Interviewer: The target is a type II toxin-antitoxin system RelE/ParE family toxin from Pseudonocardiaceae.

Target sequence: MRQPIWRYYEAPGGGQTAAREIAKELGGDVRLVAKLAGLQDRITSGETLPRDCTPLGDGLVEARLSVQRNEWRLFYAVREDGLVLLALCFAAKKSQTIPRMIKQARKRLAEWDRRV

Starting nanobody, numbered sequentially: EVQLVESGGGVVQPGGSLRLSCAASGSISRSYVMAWYRQAPGKQRELVALIRIDGLTISADSVKGRFTISRVNAKDTVYLQMNSLRPEDTALYYCYMAYVRGDREFGYWGQGTLVTVSS

In silico complex, binder last:
Amino acid sequence: MRQPIWRYYEAPGGGQTAAREIAKELGGDVRLVAKLAGLQDRITSGETLPRDCTPLGDGLVEARLSVQRNEWRLFYAVREDGLVLLALCFAAKKSQTIPRMIKQARKRLAEWDRRV
Amino acid sequence: EVQLVESGGGVVQPGGSLRLSCAASGSISRSYVMAWYRQAPGKQRELVALIRIDGLTISADSVKGRFTISRVNAKDTVYLQMNSLRPEDTALYYCYMAYVRGDREFGYWGQGTLVTVSS
């Protein structure tokens, strides 16, 4: 009955916010904006497609989208007993390597988890 | 299919305001992005502003602080409030709707409404 909601990582003190980073990465690319919103909606509703998501262990999930020939990754975690989808990192593959994105996402998730 | 009809264009003096409307023939409640584009004579079509289904907006730098995009899903309508208009805002303004089915995006364009800003 209750669906999870998206929340966006925000460092203590507000210096790093995933929402601001994602907005910058999206720019004015309407196609990319639409596809990310659609991917997030499928994750929220539990209606992910094949290849949408790959669990990475320790609660981290890699979500994928492509526009034309470019690929992006969204790293998120499921938290608060399934009620929160925490967006941790979003980047184009050509802009960052996947290991660097995972490292950042894990660092942010560890920080989030210490708040409890 | 969804048809988009723009209205509210016209001739206005610099510093004036206009409100553009885009009425959809079908529901926009599942459209992930609604946007306004514009095209001046001899120029490429450019994004003016977009609004996501969750309310997030992105605007071109040239219109930030002057133009506001909004959507009212119950009316199947998206709006562009245009304030402090300048001659360089003169263009044909197009409504655009994007939705996603599966992992593919689809888009629909309106026919456009003309905005002329002249002194």
């Amino acid at each position: 009955m209750r669906q999870p909601i998206w929340r966006y990582y925000e460092a203590p003190g507000g210096g790093q916010t995933a929402a601001r980073e994602i907005a910058k990465e999206l720019g004015g690319d309407v196609r990319l904006v639409a596809k990310l919103a659609g991917l997030q909606d499928r994750i929220t509703s539990g209606e992910t497609l094949p290849r949408d998501c790959t669990p990475l262990g320790d609660g981290l999930v890699e979500a994928r989208l492509s526009v034309q020939r470019n690929e992006w990754r969204l790293f998120y975690a499921v938290r608060e007993d399934g009620l929160v989808l925490l967006a941790l990192c979003f980047a184009a593959k050509k802009s960052q390597t996947i290991p660097r994105m995972i490292k950042q996402a894990r660092k942010r998730l560890a920080e989030w988890d210490r708040r409890v | 299919e969804v048809q988009l009809v723009e209205s509210g264009g016209g001739v206005v003096q610099p510093g004036g305001s206009l409100r553009l409307s885009c009425a959809a023939s079908g529901s926009i409640s599942r459209s992930y992005v609604m946007a306004w584009y514009r095209q001046a004579p001899g120029k490429q079509r450019e994004l003016v502003a977009l609004i996501r289904i969750d309310g997030l907006t992105i605007s071109a730098d040239s219109v930030k602080g002057r133009f506001t995009i909004s959507r009212v899903n119950a009316k199947d309508t998206v709006y562009l409030q245009m304030n402090s208009l300048r001659p360089e805002d003169t263009a044909l303004y197009y409504c655009y709707m994007a939705y996603v089915r599966g992992d593919r995006e689809f888009g629909y364009w309106g026919q456009g409404t003309l905005v002329t800003v002249s002194s």

Designer: All structures and binding effects here are predictions, and none is measured.

Interviewer: The first trial is V33M+G102Y. The binder's CDR1 Val33 rests on target Val30, Val33 and Ala34, while the backbone of CDR3 Gly102 hydrogen-bonds to target Arg42. How does the variant rank against the starting baseline?

Designer: Far below it in predicted binding. No reliable pose emerges, so contacts cannot explain why. Methionine may crowd a snug patch, or tyrosine may distort the loop.

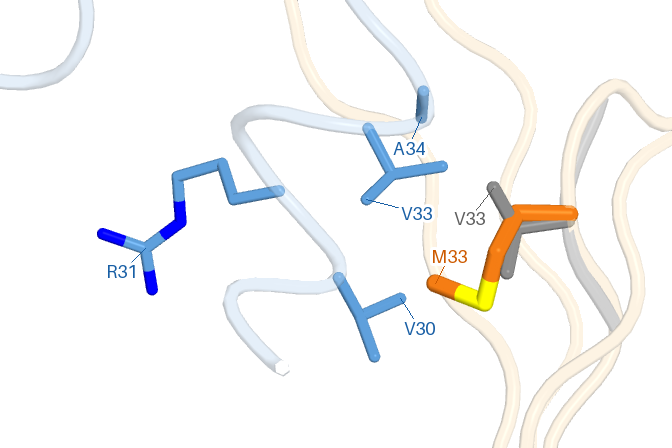
V33M, overlaid on the earlier pose near target Val30, Val33 and Ala34, with the old side chain gray, the new one orange and target residues blue. Only one of the repeated predictions is pictured each time, with dashes for its possible hydrogen bonds; the text counts only contacts that most of the models share.

Interviewer: Next is S31G+R52M+E105D. CDR1 Ser31 has no steady contact. CDR2 Arg52 lies against target Val33 and Ala37 and hydrogen-bonds to Gln40, and CDR3 Glu105 forms salt bridges with target Arg31 and Lys35. Does this undermine the baseline?

Designer: No, predicted binding improves greatly, and this becomes the baseline. Met52 keeps the nonpolar contacts, Asp105 keeps the Lys35 bridge, and Gly31 grazes the target helix. The pose shifts, pairing binder Arg30 with target Asp41 and setting binder Asp54 against target Tyr8, while binder Tyr32 leaves Asp41. Smaller, uncharged residues at 31 and 52 may allow closer seating, though no mutation is isolated.

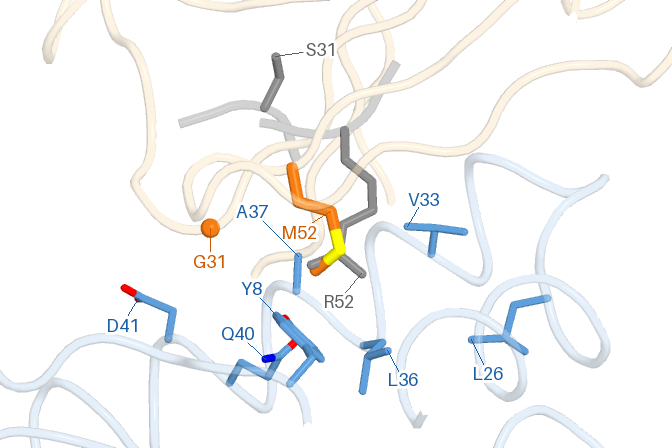
R52M and S31G beside target Val33, Ala37, Gln40 and Asp41.

Interviewer: In CDR3, Tyr99 brushes target Ala34, Asp105 pairs with target Lys35, and Phe106 skims target Arg31. Is Y99R+D105S+F106I favourable?

Designer: No, it is predicted to be strongly unfavourable. Ser105 hydrogen-bonds to the backbone of target Ala34, but Arg99 and Ile106 find no steady partner. The binder shifts, losing its Arg30 bridge and its Val33 contact with target Val30. A more positive loop probably suits this basic stretch poorly.

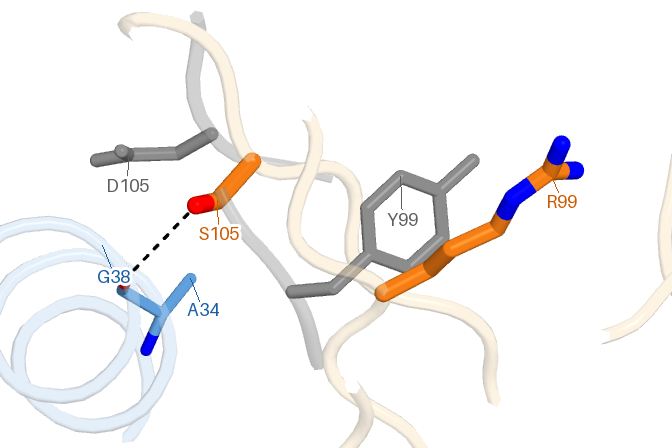
D105S and Y99R near target Ala34 and Gly38, with the old binder overlaid on the new pose.

Interviewer: Where does Y99F+G107D rank? Both are in CDR3, where Tyr99 just reaches target Ala34 and Gly107 has no regular partner.

Designer: Above the baseline in predicted binding, so both carry forward. Phe99 keeps the faint contact, and Asp107 adds a salt bridge to target Arg31. That charge pairing is the likeliest reason, although removing the tyrosine hydroxyl could contribute.

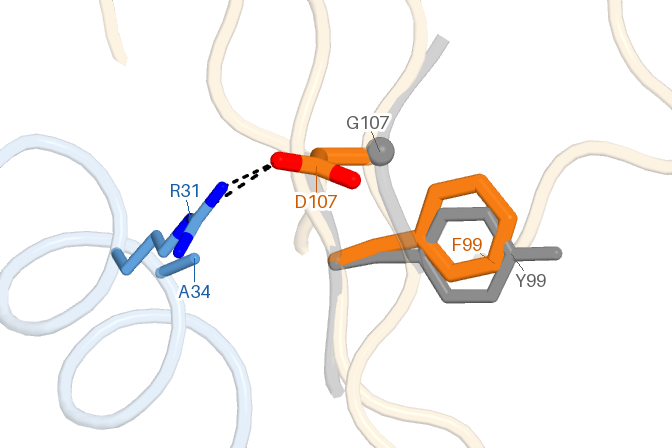
G107D and Y99F near target Arg31 and Ala34.

Interviewer: Binder Met52 covers target Val33 and Ala37, and CDR3 Ala98 lightly touches target Val30 and Ala34. Does M52F+A98S undermine that?

Designer: Yes, severely, in the prediction, and the baseline stays. Phe52 meets target Leu36 instead, Ser98 makes only glancing contacts, and the pose moves. Binder Val33 and Ala35 both lose target Val30. A rigid ring or an added hydroxyl may fit this nonpolar surface poorly.

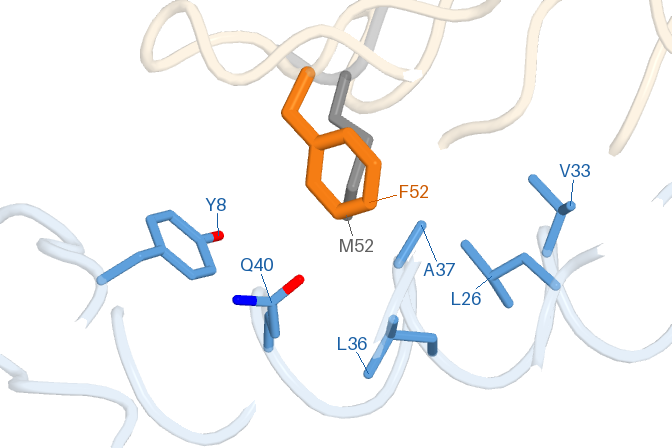
M52F among target Val33, Leu36, Ala37 and Gln40.

Interviewer: Is G31V+M52L a favourable change? Binder Gly31 skims target Ala34, Ala37, Gly38 and Asp41, and Met52 sits on target Val33 and Ala37.

Designer: No, computed binding is far worse. Val31 has no steady contact, Leu52 only brushes its neighbours, and binder Val33, Ala35 and Leu47 come off target Val30. Branched side chains may not settle where glycine and flexible methionine do.

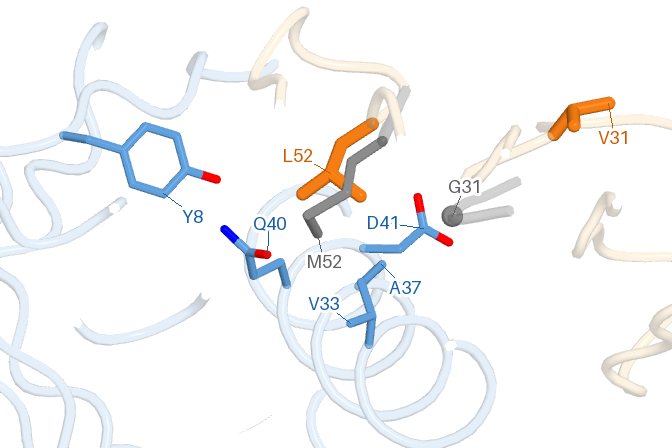
M52L and G31V near target Val33, Ala37, Gln40 and Asp41.

Interviewer: In CDR2, Leu50 contacts target Val33, and Ile58 lies over target Ala23 and Gly27. How does L50V+I58P rank?

Designer: Far below the baseline, with no dependable pose predicted. I can only infer that valine falls short of the target, or that proline disrupts the binder's strand by removing a backbone hydrogen-bond donor.

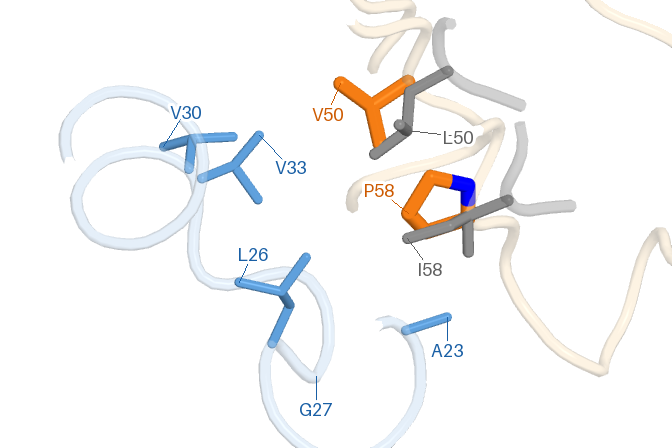
I58P and L50V near target Ala23, Gly27, Val30 and Val33.

Interviewer: M52R+L56F restores the original arginine in place of the methionine on target Val33 and Ala37. It also replaces CDR2 Leu56, which nestles against target Tyr8, Ala19 and Ile22. Does it undermine the baseline?

Designer: Yes, predicted binding falls sharply. Arg52 regains its hydrogen bond to target Gln40, but Phe56 retains only Ile22, and binder Asp54 loses target Trp6 and Tyr8. Either larger residue could be prising CDR2 off that aromatic strand.

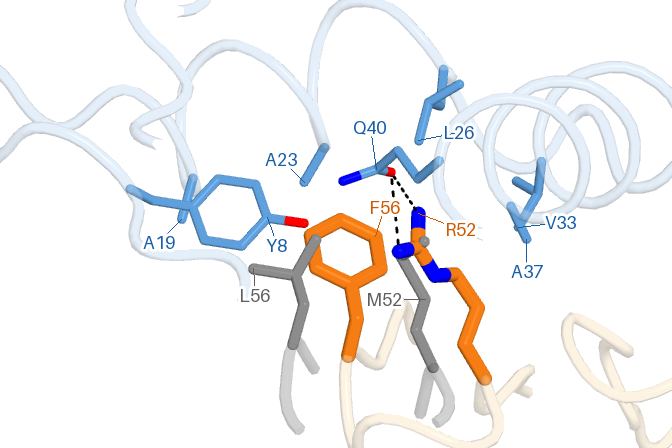
M52R and L56F near target Tyr8, Ala19, Val33, Ala37 and Gln40.

Interviewer: CDR1 Ala35 touches target Val30, and CDR3 Val100 leans on target Lys35. Is A35G+V100F favourable?

Designer: No, it is modelled as much worse. Gly35 loses its contact, and Phe100 merely grazes target Ala34 and Arg42. The pose shifts, binder Val33 and Leu47 leave target Val30, and the Asp107 bridge breaks. The missing methyl may loosen the central packing, or the ring may displace it.

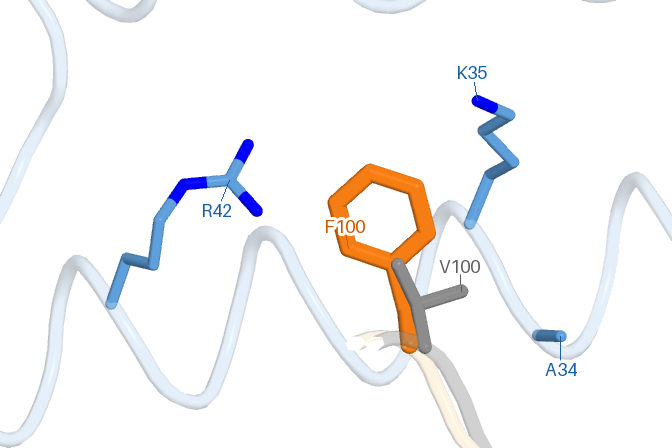
V100F near target Ala34, Lys35 and Arg42.

Interviewer: How does I58R+D105N rank? Binder Ile58 covers target Ala23 and Gly27, and Asp105 bridges to target Lys35.

Designer: Far below the baseline in the prediction, and without a trustworthy pose. On chemistry alone, asparagine cannot form the salt bridge, and arginine brings charge to a small nonpolar patch beside target Lys24.

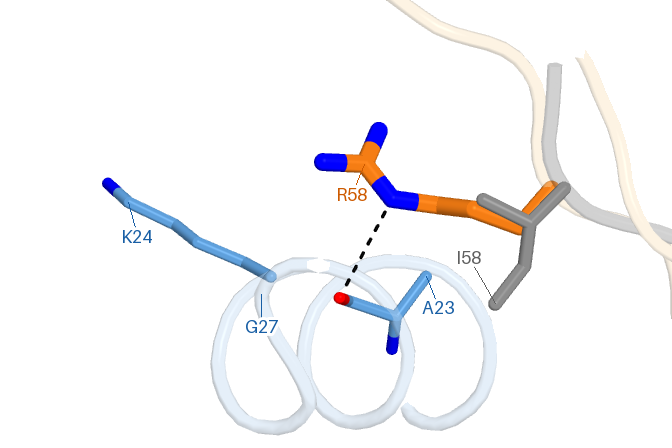
I58R near target Ala23, Lys24 and Gly27.

Interviewer: At this point binder Arg30, in CDR1, only brushes target Asp41. Gly31 skims the same helix, and Asp107 pairs with target Arg31. Does R30M+G31M+D107S undermine the baseline?

Designer: Yes, the predicted loss is large. Met30 stays marginal, and Met31 settles against target Ala37 and Asp41, but Ser107 contacts nothing steadily. The added packing apparently cannot make up for the lost charges, and bulk at 31 may carry its own cost.

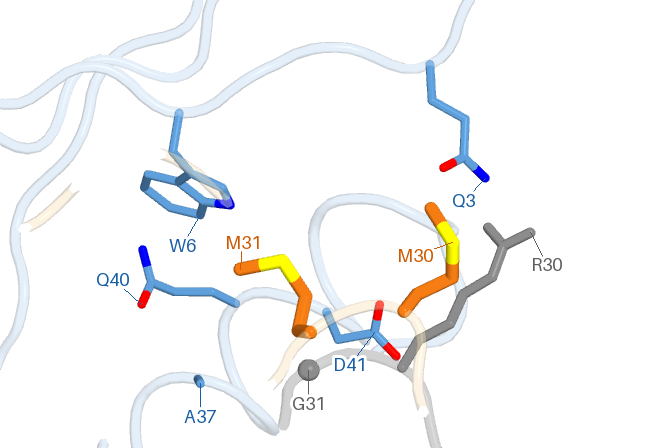
G31M and R30M near target Trp6, Ala37, Gln40 and Asp41.

Interviewer: Is L56D+I58V favourable? Binder Leu56 meets target Tyr8, Ala19 and Ile22, while Ile58 meets target Ala23 and Gly27.

Designer: No, it is computed to be far worse, and no convincing pose appears. Burying aspartate among nonpolar residues would be costly, and valine offers less surface than isoleucine, but those explanations remain guesses.

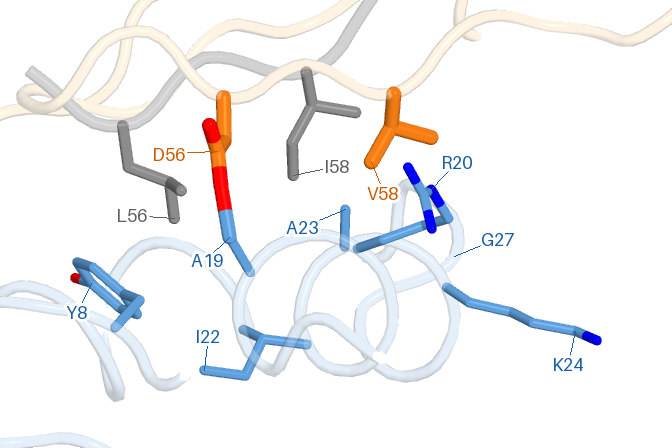
L56D and I58V near target Tyr8, Ala19, Ile22, Ala23 and Gly27.

Interviewer: Where does V33D+M52V rank? Binder Val33 sits on target Val30, Val33 and Ala34, with Met52 alongside on target Val33 and Ala37.

Designer: Far below the baseline in predicted binding, again with an uncertain pose. Aspartate would put an unpaired charge in the hydrophobic centre, and valine may lack methionine's reach.

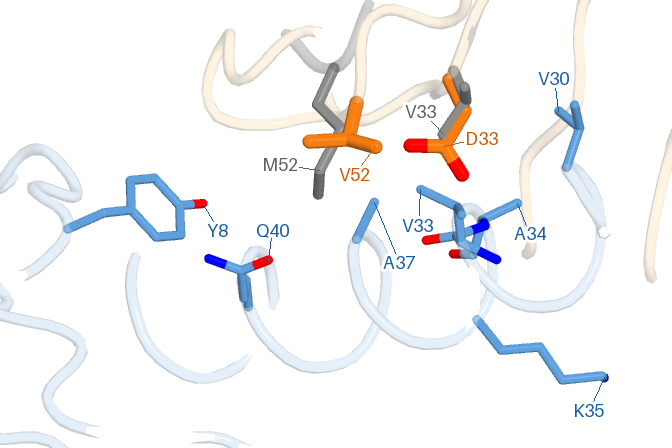
V33D and M52V, overlaid on the earlier pose, near target Val30, Val33, Ala34 and Ala37.

Interviewer: Binder Gly31 has its light contacts around target Ala37, and Ile58 spans target Ala23 and Gly27. Does G31L+I58A undermine them?

Designer: Yes, modelled binding is much weaker. Leu31 presses on target Ala37, Gln40 and Asp41, but Ala58 keeps only Ala23, and binder Asp54 loses target Trp6. Leucine may act as a wedge, while alanine probably leaves its patch underfilled.

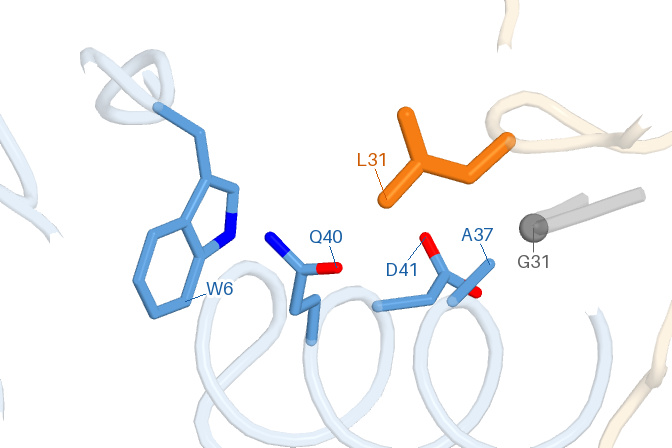
G31L near target Trp6, Ala37, Gln40 and Asp41.

Interviewer: Neither CDR1 Tyr32 nor CDR2 Ile53 has a steady target contact in the baseline. Is Y32N+I53P favourable?

Designer: Yes, it is predicted to bind better and becomes the baseline. Asn32 still has no partner, but Pro53 rests on target Ala37. Binder Met52 adds target Leu36 and binder Arg30 hydrogen-bonds to target Ser45, although Leu56 lets go of target Ile22. Proline may hold the loop in a useful shape, but its effect cannot be separated from asparagine's.

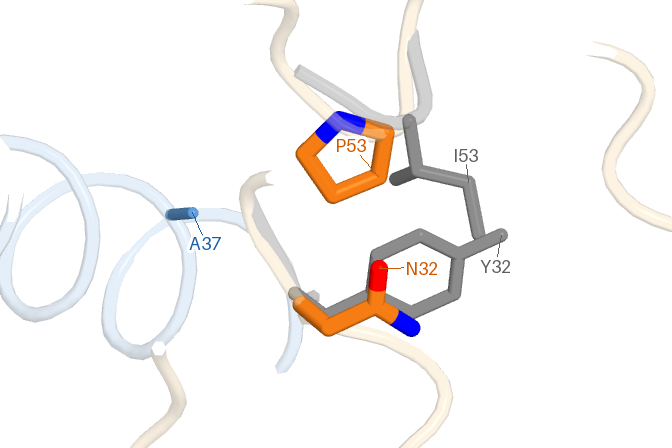
I53P and Y32N near target Ala37.

Interviewer: How does I58H+Y96V+D105W rank? Binder Ile58 contacts target Ala23 and Gly27, CDR3 Tyr96 contacts target Val30, and Asp105 pairs with target Lys35.

Designer: Below the baseline in the prediction. His58 keeps only Gly27, Val96 loses touch, and Trp105 trades the salt bridge for packing on target Arg31. Binder Ala35 and Leu47 also leave target Val30. Thinner cover there and the missing charge pair are plausible causes.

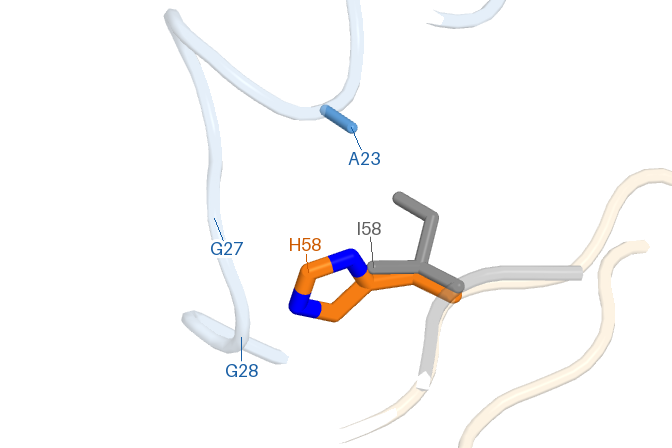
I58H near target Ala23, Gly27 and Gly28.

Interviewer: Binder Gly31 now just grazes target Ala37, and Asp105 still bridges to target Lys35. Does G31W+D105Y undermine the baseline?

Designer: Yes, predicted binding is worse, so the baseline stands. Trp31 lies against target Trp6, Ala37, Gln40 and Asp41, and Tyr105 against target Arg31 and Ala34. However, the Lys35 bridge goes, as do binder Arg30's bonds to target Asp41 and Ser45. The aromatic packing seems not to repay those losses.

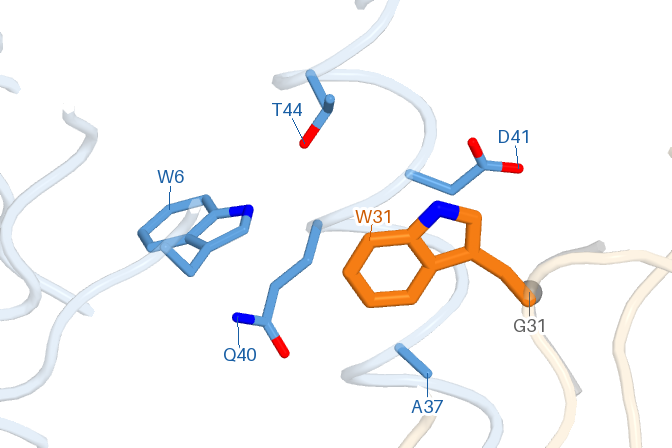
G31W near target Trp6, Ala37, Gln40, Asp41 and Thr44.

Interviewer: Which design is best overall?

Designer: The one carrying S31G+Y32N+R52M+I53P+Y99F+E105D+G107D. Its predicted binding is far better than the start's, and its interface is modelled with confidence.

Final sequence: EVQLVESGGGVVQPGGSLRLSCAASGSISRGNVMAWYRQAPGKQRELVALIMPDGLTISADSVKGRFTISRVNAKDTVYLQMNSLRPEDTALYYCYMAFVRGDRDFDYWGQGTLVTVSS

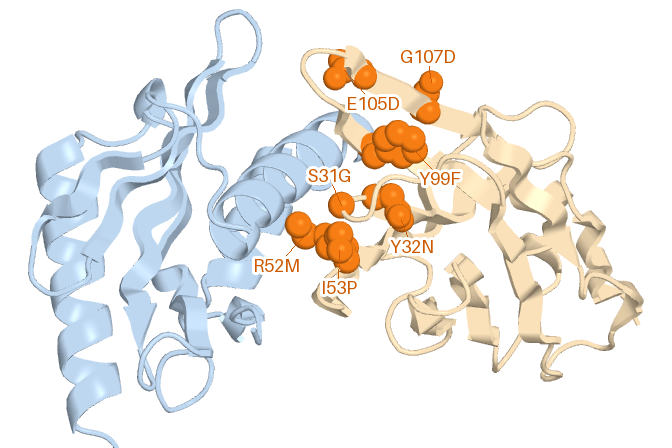
The final complex, with the target pale blue, the binder pale orange and side chains that differ from the start as orange spheres.

Interviewer: What does this target want from a binder?

Designer: The predictions favor close nonpolar packing on the helix bearing target Val30, Val33, Leu36 and Ala37. Binder Val33, Ala35, Tyr37, Leu47, Leu50 and Tyr96 surround target Val30, while flexible Met52 and compact Pro53 cover the Ala37 end. Medium aliphatic side chains suit the neighbouring surface, with Leu56 on target Tyr8 and Ala19, and Ile58 on target Ala23 and Gly27.

Around the edge, they favor matched polar groups: binder Asp105 and Asp107 for target Lys35 and Arg31, binder Arg30 for target Asp41, Ser45 and Glu47, and binder Asp54 hydrogen-bonding to target Tyr8.

They argue against bulk at binder position 31, charge in the nonpolar patches, loosening the hold on target Val30, and giving up the CDR3 acids. Every trial combines mutations, so these preferences are inferred from recurring patterns, and no single residue's effect is established.